The target, a YdhG-like domain-containing protein from Actinotalea: MATRKPPAHRPEEVDAYLAALPVGQRDALDALRRQIRDVAPAATERVAYGVPSFHHDGPLVSYGAFRNHVSLVSQSPALIRRLADRLTGLDVSGSTIRFAPESPLPPEVVELVVRERLAENAARREARETGRTRGTAD

The starting design, an 84-residue minibinder: SEALRREFYARFDRVAEAAAAEARRLMRRRPRPDPAAVFRRLMRERAEIVEELFRRMRVAGLVDREEVFVDRRLRLANAIYEAQ

Computed backbone of the complex, before any changes:
């Protein structure tokens, strides 16, 4: 039961993380946080493994500040590959999309990534509940 | 090079897959172990492998962004979490 408990909702950890950032990165990630919440209002958030992280039916997305940029971490490289045509011109690697704080991601890209992650999580939960994924897969 | 970078990403994926497989194996034991304890043990043991792979990737000049390490660590944690 422990791994299926909803993770603790700790928005104050995320507040503290953002408050510690330089203004440019802070403003960019404040905006990204709001965009994610708008798409996934029931998601919980906390700092996990050093970065702000959202959870809904499993890990959803994370985001963070690095040296001279910020990143959205989809946690699904397969999703990023599947959406490649919709992400043309963006700086992607693995499951991450990097952007400069002064050049935010298009809102429709953030919405697309979050909605697709929600769908992946929902499909995985539904499959687990019906017992159709009993092999070595998650 | 792009091919070599892809090989490192494949290695990261294999670490996560191996950790998930071990988590599933441990969770089949009776009496059933505490999932949180299994998670902490596997993260402790396998995060070092992810860190070493990242270090080797950096020495090879293949790291184009530092968040690769965070992304791969999150991938490991999530693979273990979902396996339980």
């Amino acid at each position: 039961m422990a791994t299926r408990k909803p993770p603790a909702h700790r928005p104050e950890e995320v507040d503290a993380y953002l408050a510690a950032l330089p203004v440019g990165q802070r403003d960019a990630l404040d905006a990204l946080r709001r965009q994610i919440r708008d798409v996934a209002p029931a998601a919980t958030e906390r700092v996990a493994y050093g970065v702000p992280s959202f959870h809904h039916d499993g890990p959803l997305v994370s985001y963070g500040a690095f040296r001279n940029h910020v990143s959205l971490v989809s946690q699904s490289p397969a999703l990023i590959r599947r959406l490649a045509d919709r992400l043309t011109g963006l700086d992607v690697s693995g499951s991450t999309i990097r952007f400069a704080p002064e050049s935010p991601l298009p809102p429709e890209v953030v919405e697309l990534v979050v909605r697709e992650r929600l769908a992946e999580n929902a499909a995985r939960r539904e499959a687990r509940e019906t017992g159709r994924t009993r092999g070595t897969a998650d | 090079s792009e091919a070599l970078r892809r090989e490192f990403y494949a290695r990261f994926d294999r670490v996560a897959e191996a950790a998930a497989a071990e988590a599933r194996r441990l969770m089949r034991r009776r009496p059933r172990p505490d999932p949180a304890a299994v998670f902490r043990r596997l993260m402790r043991e396998r995060a070092e492998i992810v860190e070493e792979l990242f270090r080797r990737m950096r020495v090879a000049g293949l790291v184009d962004r530092e968040e690769v390490f965070v992304d791969r660590r999150l991938r490991l944690a999530n693979a273990i979490y979902e396996a339980q």

The binder's third helix lay across a set of target strands and their neighbouring loops. One end met the target's Phe66, His69 and Ser71, the middle ran past its Tyr49, and the other end reached its Pro59 and Arg124. The structures and binding effects described here, however reasonable, were all computed rather than measured.

The first variant carried Ser1Gly/Tyr81Gln. In the binder, Ser1 had no lasting contact, while Tyr81 hydrogen-bonded to target His55 and lay against Gly58 and Pro59. The pair scored far above the start and became the incumbent, the design on which further mutations were made. Gln81 kept only the Pro59 contact, and the binder shifted, its Arg5 replacing its Arg65 in a salt bridge with target Asp91. The new seating may have mattered more than glutamine itself.

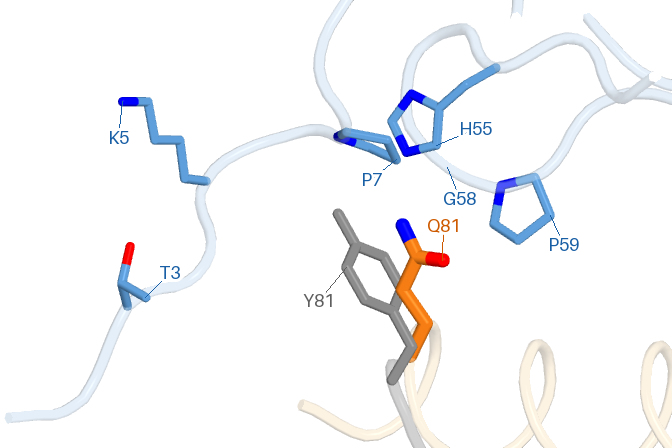
Tyr81Gln near target His55, Gly58 and Pro59, with the old side chain gray, the new one orange and target residues blue. Dashes in these pictures mark polar contacts in a single prediction; the text goes by what most predictions agree on, which may be fewer bonds.

Glu67Asp/Glu82Asn altered both ends of the helix. Binder Glu67 had hydrogen-bonded to target His69 and Ser71 and paired with Arg98, while binder Glu82 bridged target Arg117 and Arg124. This variant scored far below the incumbent. The pose moved and both positions lost their salt bridges, suggesting that aspartate lacked the reach and asparagine the charge.

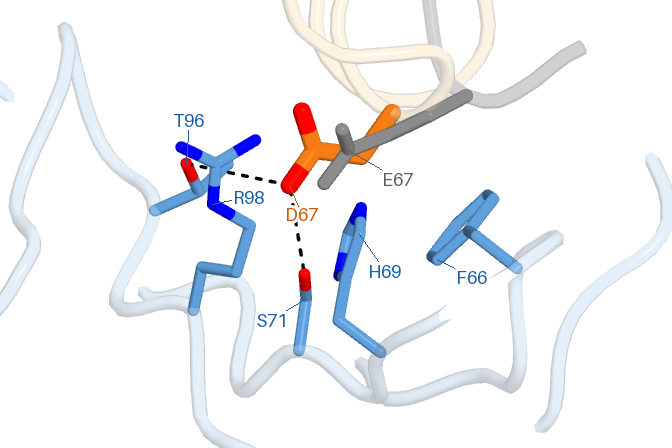
Glu67Asp beside target His69, Ser71, Thr96 and Arg98.

In Glu17Leu/Asp64Ser/Glu66Asp, the binder's Glu17 had touched target Pro77, and its Asp64 and Glu66 both rested on target Phe66, with Asp64 also bonding to the backbone of target Arg67. The score fell far below the incumbent's. Asp66 kept its contact, but Leu17 and Ser64 only grazed the target. Loss of the backbone hydrogen bond was one plausible cost.

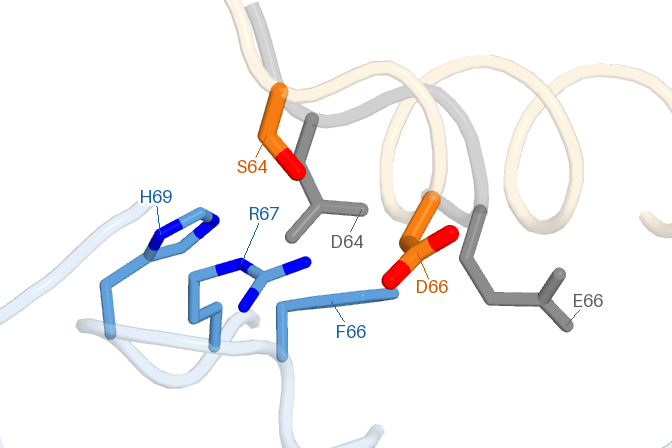
Asp64Ser and Glu66Asp with target Phe66, Arg67 and His69.

Asp64Trp/Glu67Asn/Ala77Thr replaced two of those hydrogen-bonding acids and an alanine lying against target Tyr49. It came in far below the incumbent. The binder shifted, with Trp64 against target Arg67 and Thr77 still on target Tyr49. Asn67 bonded to the backbone of target Arg67, probably a poor exchange for the glutamate's links to His69, Ser71 and Arg98.

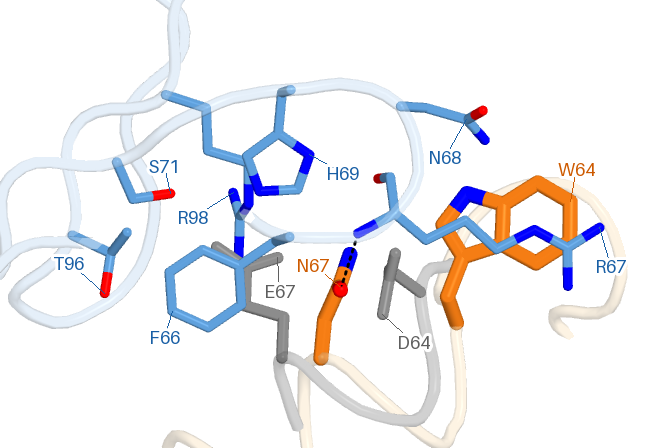
Glu67Asn and Asp64Trp among target Phe66, Arg67, His69, Ser71 and Arg98.

Phe39Trp/Val63Tyr enlarged a second-helix residue touching target Tyr49 and a loop residue with no steady partner. The variant scored below the incumbent. Trp39 still met Tyr49 and Tyr63 found no partner, so the contacts did not explain the drop.

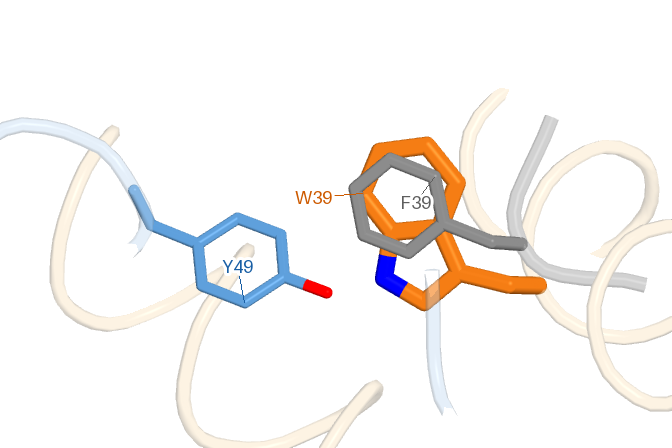
Phe39Trp next to target Tyr49.

Arg32Tyr/Phe39Leu shrank the same phenylalanine and removed a binder arginine that sat near the like charge of target Arg4. It too scored below the incumbent. Leu39 stayed on target Tyr49, and Tyr32 made no regular contact. Any relief from repulsion evidently fell short; phenylalanine may have fitted best at 39, though it was never changed alone.

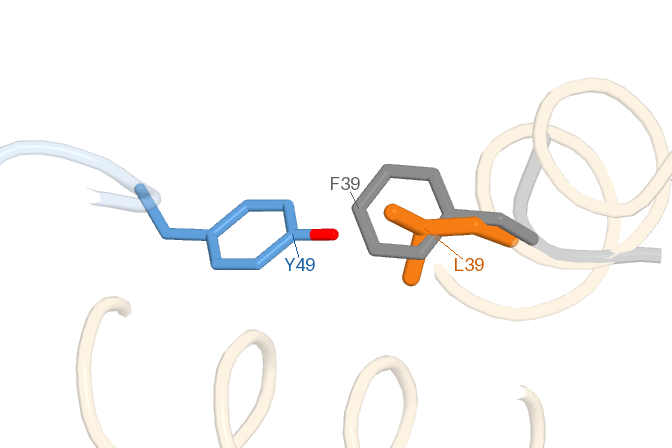
Phe39Leu next to target Tyr49.

Tyr9Leu/Gln81Tyr replaced a first-helix tyrosine lying on target Ser93 and Arg98, and reverted the glutamine on target Pro59. Scoring above the incumbent, this variant took its place. Leu9 kept the Ser93 contact, Tyr81 covered target Gly58 as well as Pro59, and binder Arg6 engaged target Asp91 and the backbone of Val92. The broad ring may have suited that loop once the binder had shifted, but neither mutation could be credited alone.

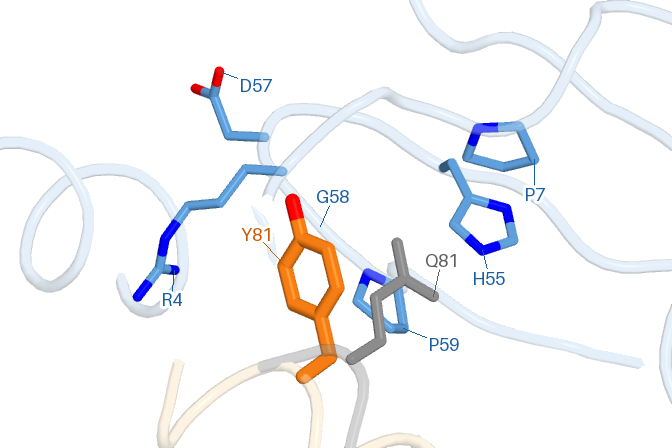
Gln81Tyr by target His55, Asp57, Gly58 and Pro59.

Asp64Gly/Glu82Asp changed the aspartate bonded to the backbone of target Arg67 and the glutamate paired with target Arg124. The result was far below the new incumbent. Asp82 retained the salt bridge, whereas Gly64 lost both the hydrogen bond and its contact with target Phe66, and binder Arg6 disengaged. A looser, more flexible loop was a likely contributor.

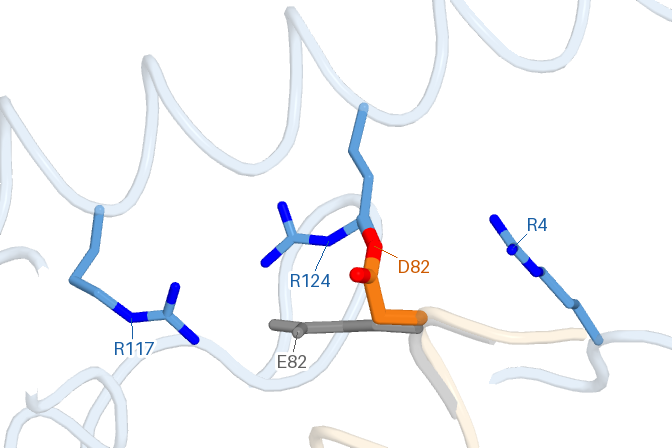
Glu82Asp with target Arg4, Arg117 and Arg124.

Glu66Lys/Leu74Tyr reversed a charge resting on target Phe66 and enlarged a leucine touching target Tyr49 and Val73. It scored far below the incumbent. Lys66 kept its contact, and Tyr74 gained hydrogen bonds to target Ser53 and the backbone of Ala48, so the contacts gave no clear cause. Burying a hydroxyl, or bringing lysine toward a region with target arginines, could have been costly.

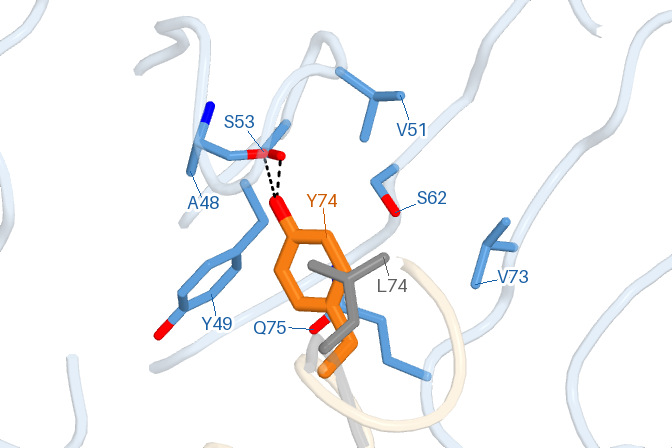
Leu74Tyr among target Ala48, Tyr49, Ser53, Ser62 and Gln75.

Arg6Ser/Leu74Ser trimmed that leucine, along with the arginine that held target Asp91 and Val92. The score was about level, and the incumbent stayed. Ser6 lost touch with the target, while Ser74 met target Tyr49 and Gln75, and binder Asp71 gained a hydrogen bond to target Thr96. Either the old side chains contributed little or the new contacts compensated.

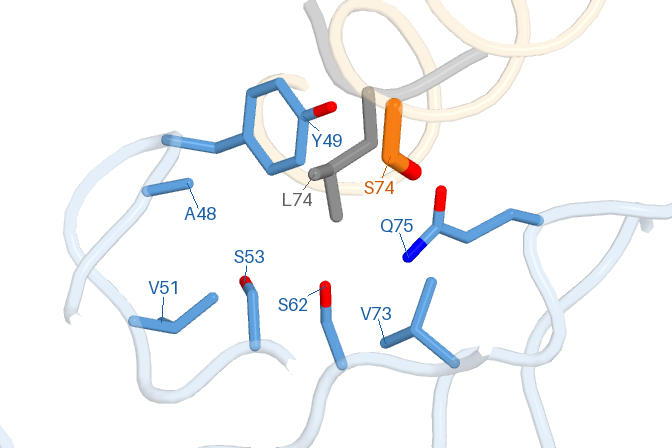
Leu74Ser among target Tyr49, Val73 and Gln75.

Leu9Tyr/Asp71Glu/Leu74Ala changed the leucine on target Ser93, the leucine on target Tyr49 and Val73, and an aspartate that only brushed target Val73, Ser95 and Thr96. This combination scored below the incumbent. Glu71 hydrogen-bonded to Ser95 and Thr96, and Ala74 touched Tyr49 and Gln75, but the pose moved. Binder Tyr9 made no steady contact and its neighbours Arg5 and Arg6 left target Asp91, which may have outweighed the gains.

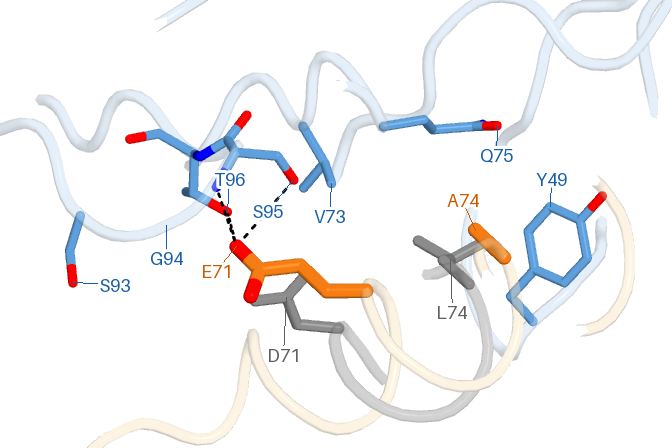
Leu74Ala and Asp71Glu with target Tyr49, Gln75, Ser95 and Thr96.

Next came Leu9Arg/Asp13Arg/Phe54Glu. Binder Leu9 had rested on target Ser93, Asp13 had skimmed target Pro77 and Gly94, and Phe54 had no stable target contact. The variant landed far below the incumbent. Arg9 paired with target Asp91 in place of binder Arg5 and Arg6, but sat near target Arg98, while Arg13 grazed target Arg81. Crowded positive charge was a likely problem, and losing Phe54 may also have disturbed the binder's own packing.

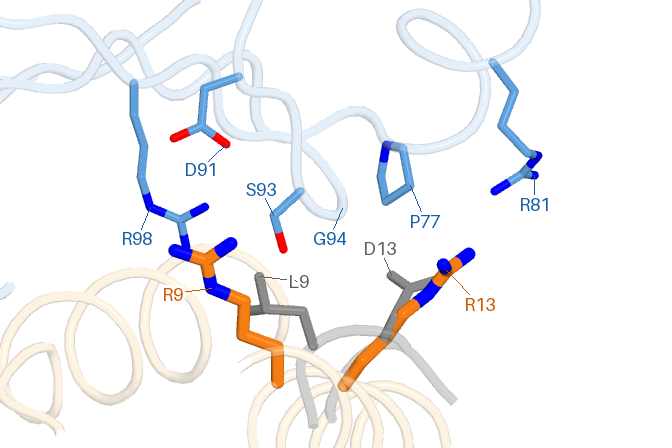
Leu9Arg and Asp13Arg near target Arg81, Asp91, Ser93 and Arg98.

Arg73Ile/Ala77Asn/Glu82Tyr replaced two residues on target Tyr49, the arginine also bonding to its backbone, and the acid paired with target Arg124. It scored far below the incumbent. Ile73 kept only the packing, while Asn77 hydrogen-bonded to target Tyr49 and Tyr82 to target Asn121. These bonds apparently could not repay the lost backbone bond and the salt bridges to target Arg124 and Asp91.

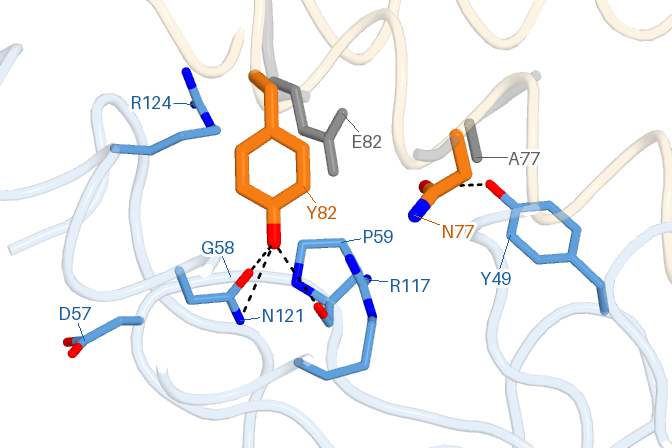
Glu82Tyr and Ala77Asn with target Tyr49, Pro59, Asn121 and Arg124.

Glu17Tyr/Arg73Ile/Glu82Gly removed the same arginine and acid, plus a glutamate now only lightly touching target Pro77. Again the score was far below the incumbent's. Tyr17 scarcely reached target Arg81, and Gly82 offered just a backbone hydrogen bond to target Arg128. The missing charge at 82 was a reasonable suspect, though both variants also shared Arg73Ile.

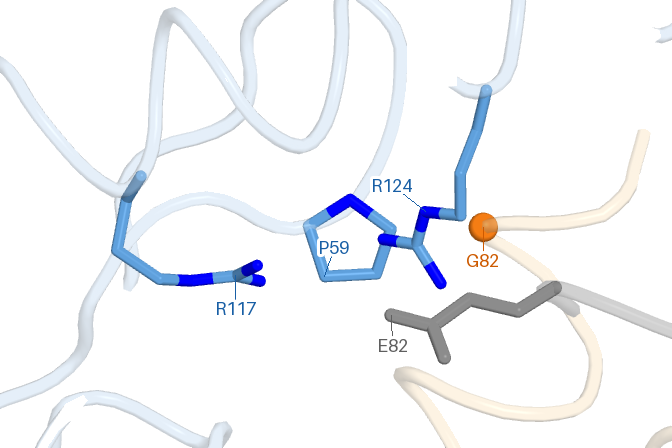
Glu82Gly near target Pro59, Arg117 and Arg124.

Asp64Asn/Glu82Arg neutralised the acid bonded to the backbone of target Arg67 and reversed the charge facing target Arg124. It scored below the incumbent. Asn64 stayed on target Phe66 without the hydrogen bond. Arg82 bonded to target Asn121 but gave up the salt bridge and approached target Arg117, so either mutation could have hurt.

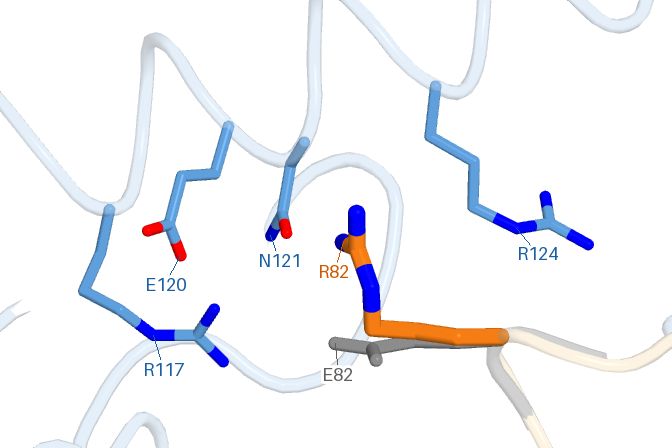
Glu82Arg among target Arg117, Glu120, Asn121 and Arg124.

Asp64Gln/Asn78Asp changed that loop aspartate and an asparagine that touched target Pro59 and bonded to the backbone of Gln75. The variant scored roughly even with the incumbent and was not carried forward. Gln64 preserved the bond to target Arg67, suggesting that this bond mattered more than the charge. Asp78 formed salt bridges with target Arg117 and Arg124, though the pair brought no net gain.

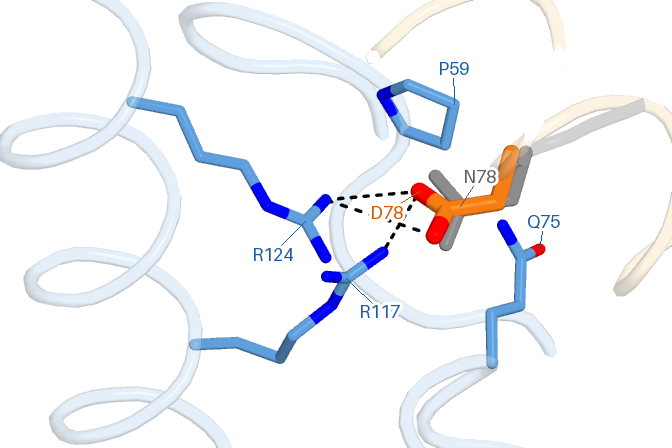
Asn78Asp with target Pro59, Gln75, Arg117 and Arg124.

Leu9Tyr/Gly61Pro/Asp71Glu altered the leucine on target Ser93, a glycine grazing target Arg67, and the aspartate loosely touching target Ser95 and Thr96. It scored on a par with the incumbent, which remained. Tyr9 met target Ser93 and Arg98, Pro61 had no steady partner, and Glu71 bonded to Ser95 and Thr96, perhaps offset by binder Arg6 letting go. The comparison hinted that Leu74Ala had hurt the earlier variant with Tyr9 and Glu71, although Gly61Pro also differed.

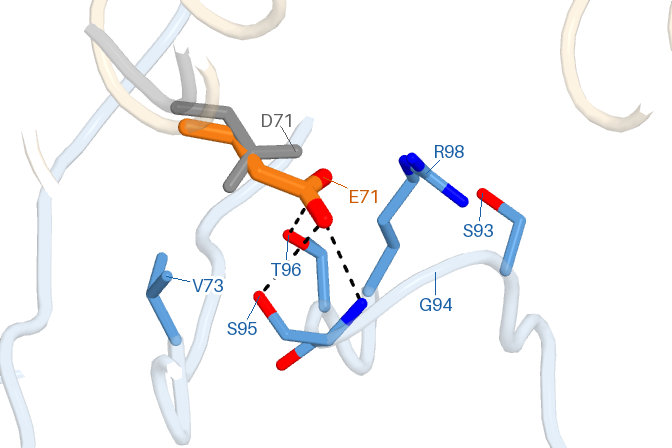
Asp71Glu beside target Val73, Ser95 and Thr96.

Ala20Ser/Ala60Thr/Leu74Phe replaced two alanines lacking regular target contacts and the leucine on target Tyr49 and Val73. It scored above the incumbent and succeeded it. Phe74 kept those partners and added target Ala48, Val51, Ser53, Ser62 and Gln75, while binder Asp71 bonded to the backbone of target Ser95. The ring probably filled this space better than leucine, without tyrosine's hydroxyl to bury. Ser20 and Thr60 stayed off the interface, although their effects were not tested separately.

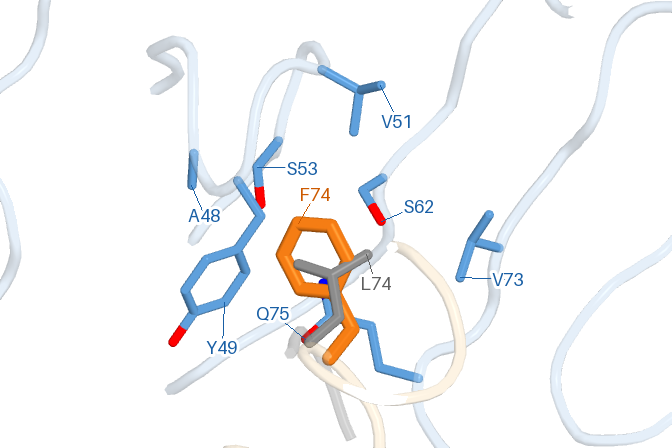
Leu74Phe among target Ala48, Tyr49, Val51, Ser53, Ser62, Val73 and Gln75.

That variant was the best overall, scoring far above the start with a confidently predicted interface. It carried Ser1Gly/Tyr9Leu/Ala20Ser/Ala60Thr/Leu74Phe, position 81 having returned to tyrosine.

Its sequence: GEALRREFLARFDRVAEAASAEARRLMRRRPRPDPAAVFRRLMRERAEIVEELFRRMRVTGLVDREEVFVDRRFRLANAIYEAQ

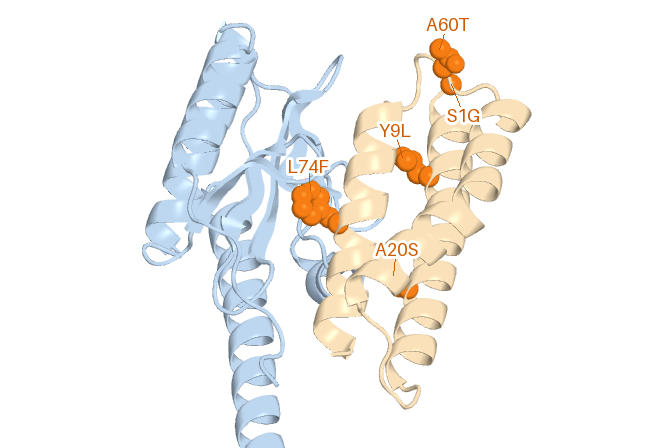
The final complex, with the target pale blue, the binder pale orange and the side chains that differ from the start as orange spheres.

The predictions favored a binder helix with a nonpolar middle and an acid near each end, though every preference was inferred from combined mutations. In the middle, phenylalanine did best at binder position 74, beside target Tyr49 and Val73. The binder's Phe39, Arg73 and Ala77 also gathered around that tyrosine, and its Val70 covered target Val51 and Phe66. At the ends, glutamate was favored at 67, reaching target His69, Ser71 and Arg98, and at 82, pairing with target Arg117 and Arg124. Support came from an aspartate or glutamine at 64 bonding to the backbone of target Arg67, from Asp71 at target Ser95 and Thr96, Tyr81 over target Gly58 and Pro59, and Arg5 at target Asp91.

The predictions disfavored variants that shortened or neutralised either glutamate, lost the hydrogen bond from 64, replaced binder Phe39 or Arg73, or added positive charge near the target's arginines. Extra hydrogen bonds and salt bridges did not reliably improve predicted binding, particularly when existing ones were lost along the way.